Our target was an anti-sigma factor antagonist from Amycolatopsis. The site combined a largely hydrophobic patch on its helices, flanked by arginines, with neighbouring loops rich in acidic residues.

The target sequence: MNTPFPAVSVPAELTITTTDHEGARVLTPVGDLDAATAHVFAEALTDAVELGRPVVADLSRVEFLGCAGIRALFTAHDRAVSFTVVCDGARSLRRCLDVTGASAMVAVHPTLSRALAAAVAS

The starting minibinder, 87 residues long: QYFPETKNPEAKKFLEKLRKLAKEENVEIEANILDESEEAMALYPKRYEAIKAQAESLGEGESARLRFYDENDELLMAAKIRRLPPQ

Every structure and every verdict on binding here came from computation, with no experimental data behind it. Each candidate made one or two swaps in the binder and was compared with the parent, the best design up to that point.

## Candidate 1: A64→N and R82→Q

We began on the binder's strands, where A64 rested against target V8 and R82 formed salt bridges with target E13 and D34. In our computational screen, A64→N with R82→Q was predicted to weaken binding. No reliable pose emerged, and the parent stayed. Removing a positive charge beside two acids was a plausible cause, though either swap could have contributed.

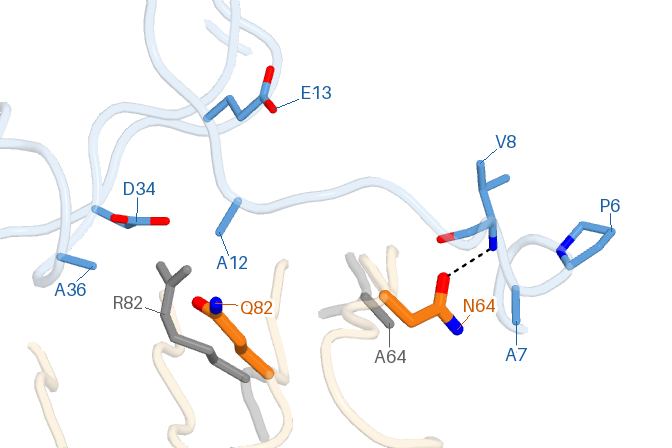
A64→N and R82→Q near target V8, E13 and D34, with old side chains in gray, new ones in orange and target residues in blue. Here and below, any dashes link polar atoms that lie close in one sampled model; the discussion ignores those that don't recur across predictions.

## Candidate 2: L34→W

Binder L34, in a loop, lay against target R95, C96 and V99 and made a backbone hydrogen bond to R95. The L34→W variant was a weaker predicted binder than the parent and was dropped. It could not be placed with confidence, perhaps because tryptophan was too bulky for the space leucine filled.

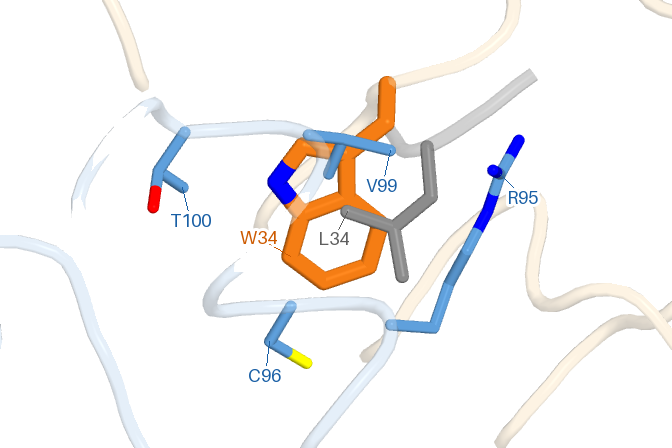
L34→W with target R95, C96, V99 and T100.

## Candidate 3: L58→H and K80→R

Binder L58 had no lasting target contact, while K80, on the third strand, touched target F64 and paired with E13, D32 and D34. Against the parent, L58→H with K80→R came out weaker in the prediction. Its pose was uncertain, and we left it behind. Arginine kept the charge, but its broad tip may have fitted the three acids less well; the histidine could not be excluded.

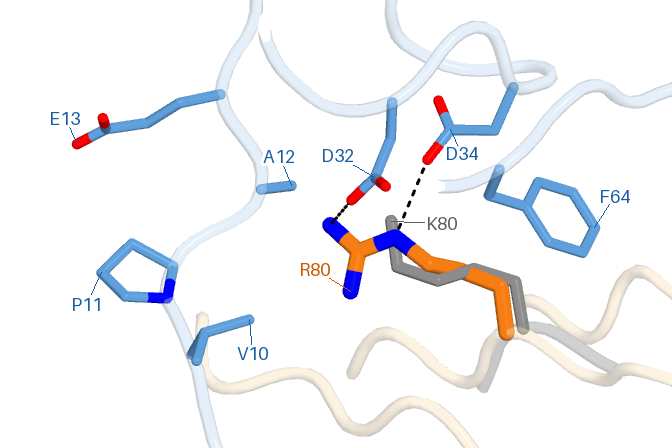
K80→R with target E13, D32, D34 and F64.

## Candidate 4: Q54→K and R67→H

Binder Q54, on the second helix, grazed target V8. R67, on the second strand, made a salt bridge with target E63 and a hydrogen bond to its backbone. Together, Q54→K and R67→H were expected to improve binding greatly, and both passed into the new parent.

H67 kept only the hydrogen bond, and K54 made no consistent contact. The pose shifted: binder F3 reached target T100 and P4 reached V99, while E74 and L75 lost their bonds to target R95. Better seating on the hydrophobic patch may have explained the gain, but neither swap could be credited alone.

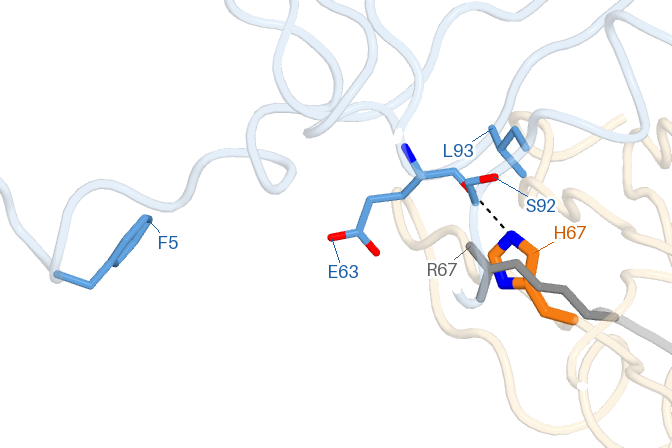
R67→H with target F5, E63, S92 and L93.

## Candidate 5: E30→S

Binder E30, on the first strand, lay against target F64 and the like-charged D34, and hydrogen-bonded to the backbone of A35. With E30→S, the modelled grip on the target loosened sharply. No dependable pose remained, and the parent stood. Serine removed an apparent repulsion, but was probably too short to replace glutamate's packing and hydrogen bond.

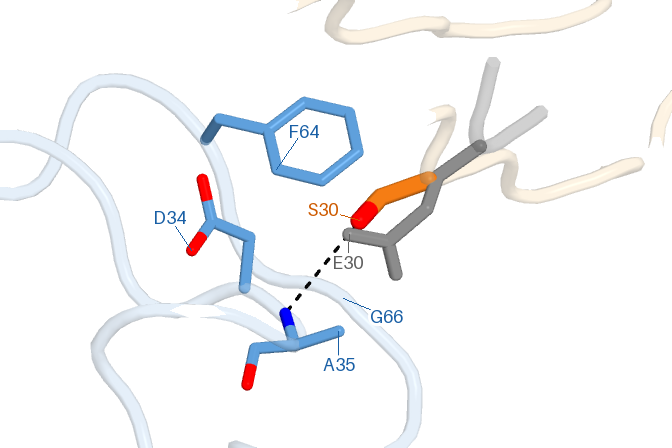
E30→S with target D34, A35, F64 and G66.

## Candidate 6: F3→Y and L34→V

Binder F3 covered target C67, I70 and T100, and L34 still sat on target R95, C96 and V99. Introduced into the parent, F3→Y and L34→V produced a large loss in predicted binding, and neither was kept. Y3 touched target I70 and F74, while V34 lost C96 and the backbone bond to R95. Valine may have been too short, although the paired swaps left the cause open.

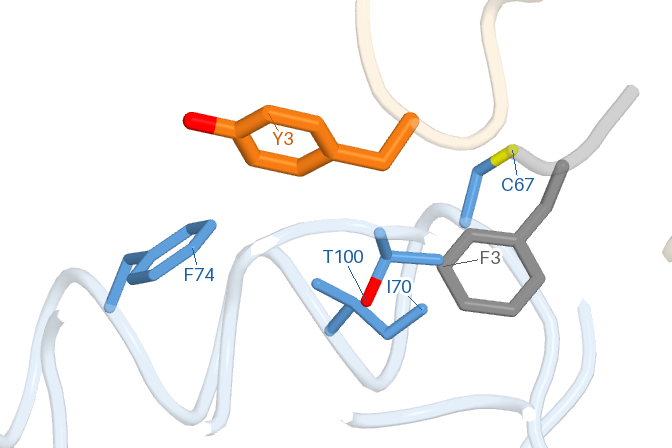
F3→Y near target C67, I70, F74 and T100, with the old binder laid onto the new pose.

## Candidate 7: P4→F

Binder P4, in the N-terminal loop, touched only target V99. P4→F was predicted to strengthen binding and became the parent. The ring spread across target G66, C67, I70, C96 and T100, and binder L75 regained its backbone bond to target R95. Neighbouring F3 gave up target I70 and T100, so phenylalanine at position 4 seemed to be the more effective way to bury this greasy surface.

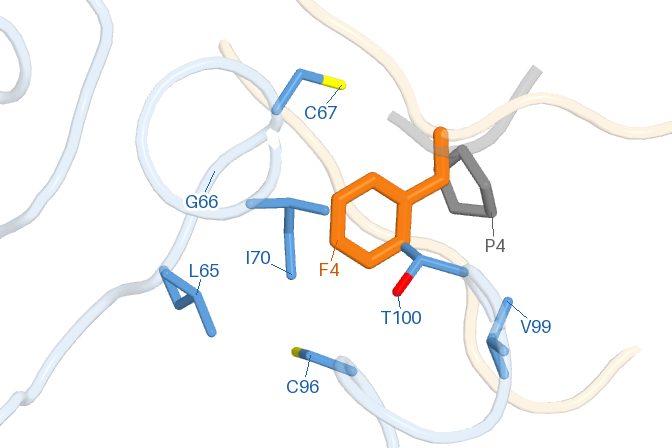
P4→F with target G66, C67, I70, C96, V99 and T100.

## Candidate 8: D35→N

Binder D35, in a loop, formed a salt bridge with target R95. As a variant of the parent, D35→N was a much weaker binder in the model and was set aside. Asparagine only brushed R95, and the pose moved, costing binder F4 its contact with target C96 and H67 its bond to target E63. The lost charge may have contributed, but so may those wider changes.

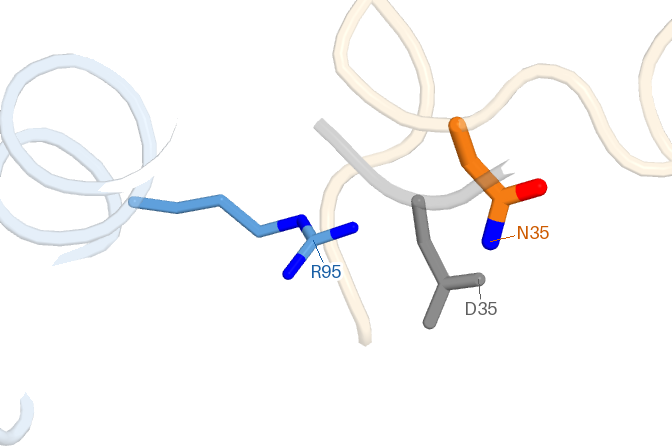
D35→N beside target R95.

## Candidate 9: R65→V

Binder R65, on the second strand, lay along target D32 and E63 and formed a salt bridge with D32. The prediction for R65→V versus the parent was far weaker, so arginine stayed. Valine touched target E63 and F64 but lost D32. These acidic loops apparently preferred a long, positive side chain to a short hydrophobic one.

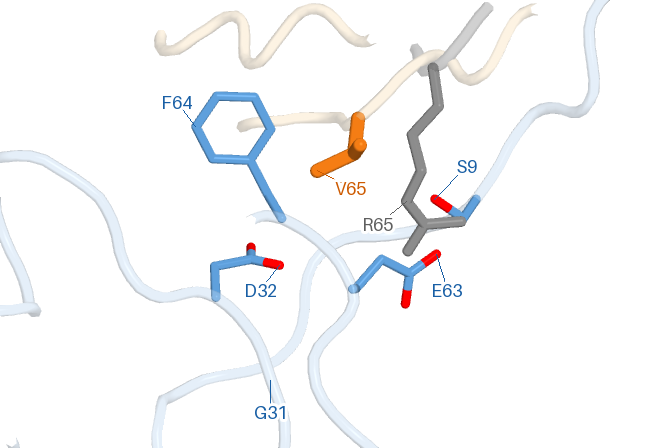
R65→V with target D32, E63 and F64.

## Candidate 10: Q1→R and Y69→L

Binder Q1 skimmed target C67 and R71, while Y69, on the second strand, leaned on target R91. Q1→R with Y69→L was expected to weaken binding severely, and both were discarded. R1 only grazed target C67, and L69 left R91 for a faint contact with target T3. Losing an aromatic face against arginine might have mattered, as might adding positive charge near target R71.

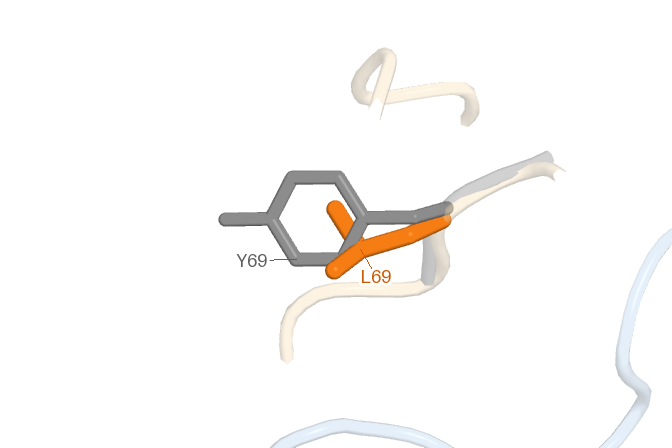
Y69→L, with the old binder laid onto the new pose and no target residue close enough to be drawn.

## Candidate 11: N32→Y and L75→M

Binder N32, on the first strand, hydrogen-bonded to the backbone of target L65, and loop residue L75 made a backbone bond to target R95. With N32→Y and L75→M, the computed grip loosened a great deal, and the parent remained. Both bonds survived, Y32 added target F64 and C96, and M75 added S92. Those contacts did not explain the drop, although binder Y69 and D73 both let go of target R91.

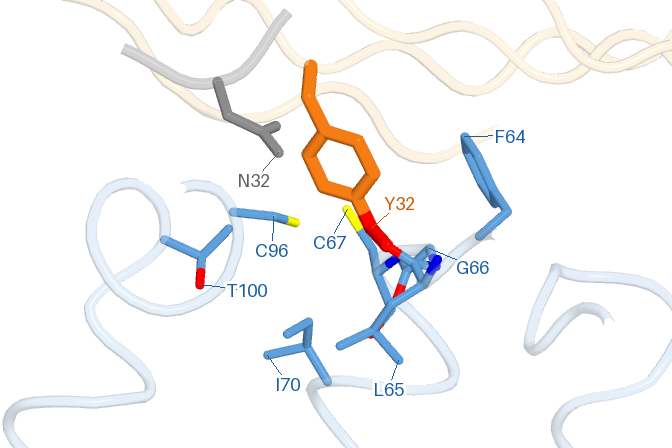
N32→Y with target F64, L65 and C96.

## Candidate 12: E28→F

Binder E28, on the first strand, made only glancing contact with target A35. Introduced into the parent, E28→F produced a loss in predicted binding and was not retained. The ring settled on A35, but the pose shifted and binder E30 lost its own packing there. The swap seemed to trade one contact for another while disturbing the fit.

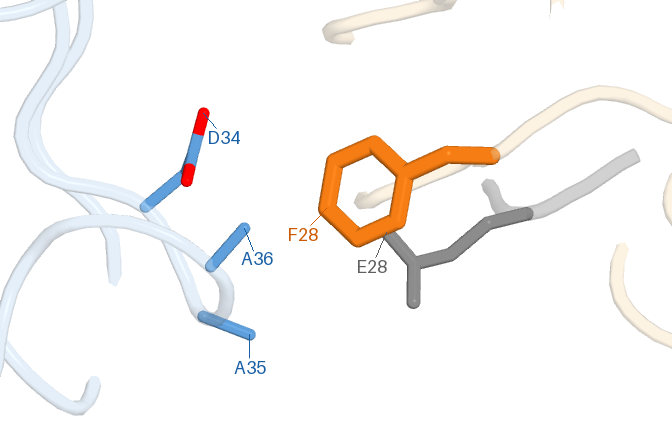
E28→F with target D34, A35 and A36.

## Candidate 13: R82→N

In this parent, binder R82 on the third strand formed a salt bridge with target D34. R82→N was predicted to weaken binding greatly, so we kept arginine. Asparagine still hydrogen-bonded to D34, but the pose shifted and binder F4 lost target G66 and C96. As with glutamine earlier, a neutral amide appeared to be a poor substitute for arginine's reach and charge.

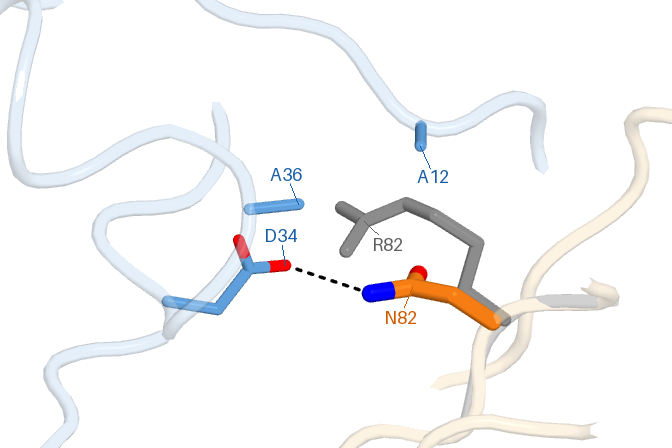
R82→N near target A12, D34 and A36, with the old binder laid onto the new pose.

## Candidate 14: Y2→N and F3→Y

Binder Y2 rested on target A35, while F3 by now only brushed target C67. The variant with Y2→N and F3→Y was a stronger predicted binder and took over as parent. N2 grazed target C67, and Y3 covered C67, I70, R71, F74 and T100. Binder Q1 gained a backbone bond to target R71, and E30 moved away from the like charge of target D34.

F3→Y had also appeared in candidate 6, which fared badly. Its value probably depended on context, here F4, N2 and an intact L34, and it was never tested alone.

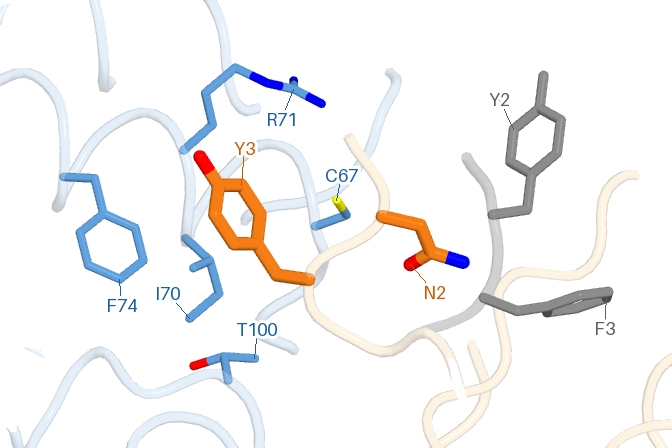
Y2→N and F3→Y near target C67, I70, R71, F74 and T100, with the old binder laid onto the new pose.

## Candidate 15: D35→H and R47→F

Binder D35 lay against target R95 in a salt bridge, and R47, on the second helix, had no stable target contact. Compared with the parent, D35→H with R47→F was about equivalent in the prediction, so the parent stayed. In a shifted pose, H35 only grazed target R95 and F47 grazed target P4. The salt bridge thus seemed dispensable here, and the contacts did not explain why this pair was tolerated when D35→N was not.

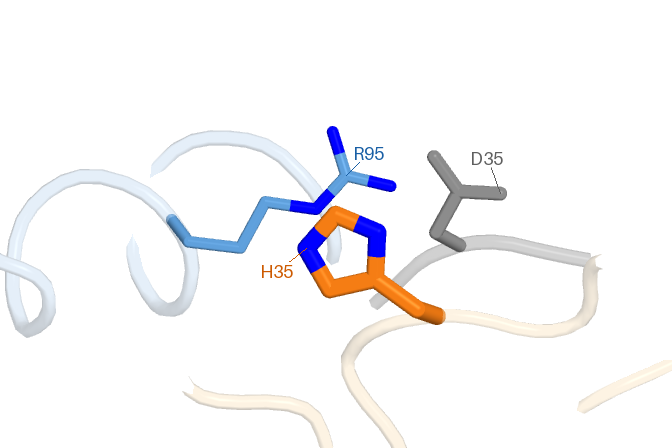
D35→H beside target R95.

## Candidate 16: F4→G and D35→E

Binder F4 covered target G66, C67, I70, C96 and T100, and D35 paired with target R95. F4→G with D35→E was expected to weaken binding drastically, and neither went forward. E35 kept the salt bridge, but G4 hardly reached target C67. The pose shifted, with binder Y3 moving toward target G66 and C96 and abandoning R71 and F74. The missing ring was the likelier cause, consistent with the earlier gain from P4→F.

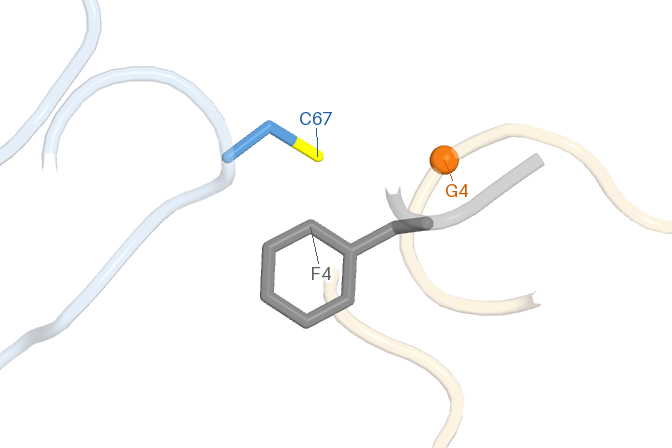
F4→G near target C67, with the old binder laid onto the new pose.

## Candidate 17: L34→F and R65→T

Binder L34 sat on target R95, C96 and V99, and R65 lay along target D32 and E63, paired with D32. With L34→F and R65→T, the modelled grip loosened sharply, and the parent held. F34 touched the same three residues but lost the backbone bond to R95. T65 touched target F64 and made a hydrogen bond to D32 in place of the salt bridge. Both positions had fared badly when changed alone, so either could have been responsible.

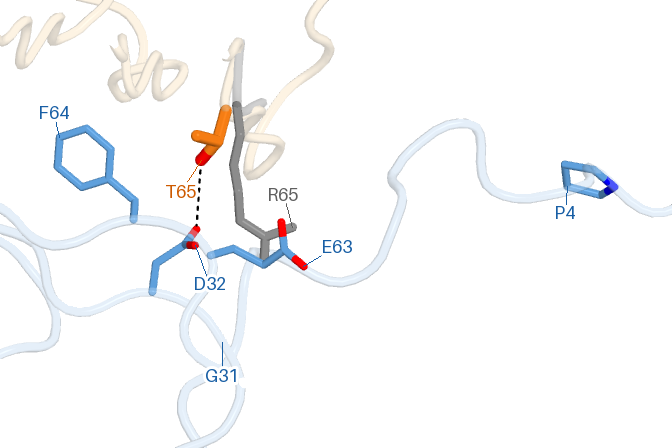
R65→T with target D32, E63 and F64.

## What this target wanted

The best design overall was candidate 14, carrying Y2→N, F3→Y, P4→F, Q54→K and R67→H. It had a confidently modelled interface and was predicted to bind far better than the starting design.

Its sequence: QNYFETKNPEAKKFLEKLRKLAKEENVEIEANILDESEEAMALYPKRYEAIKAKAESLGEGESARLHFYDENDELLMAAKIRRLPPQ

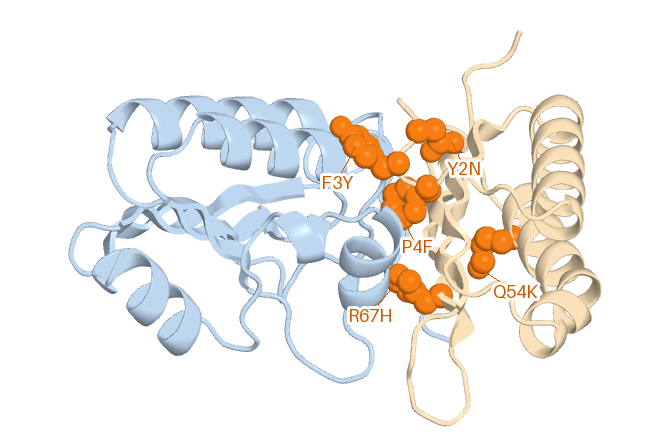
The whole final complex, with the target in pale blue, the binder in pale orange and side chains that differ from the start as orange spheres.

The predictions favored aromatic rings on the target's helical patch around C67, I70, C96 and T100. Binder F4 had the clearest support, with Y3 beside it reaching target R71 and F74. At binder position 34, they favored leucine against target R95, C96 and V99; every variant with a larger or smaller residue there fared worse.

Facing target E13, D32 and D34, the predictions favored long, positive side chains: binder R65, K80 and R82. Binder E30, N32 and H67 supplied hydrogen bonds to the target backbone. Binder Y69 and D73 met target R91, and D35 met R95, though the need for that last charge was uncertain.

The predictions argued against shortening binder E30, neutralizing R65 or R82, and stripping the ring from position 4. They also gave no support to adding bulk merely to gain contact, as at binder positions 28 and 32. Extra aromatic surface was favored at the binder's N-terminal loop, where it could lie on the target's hydrophobic helices.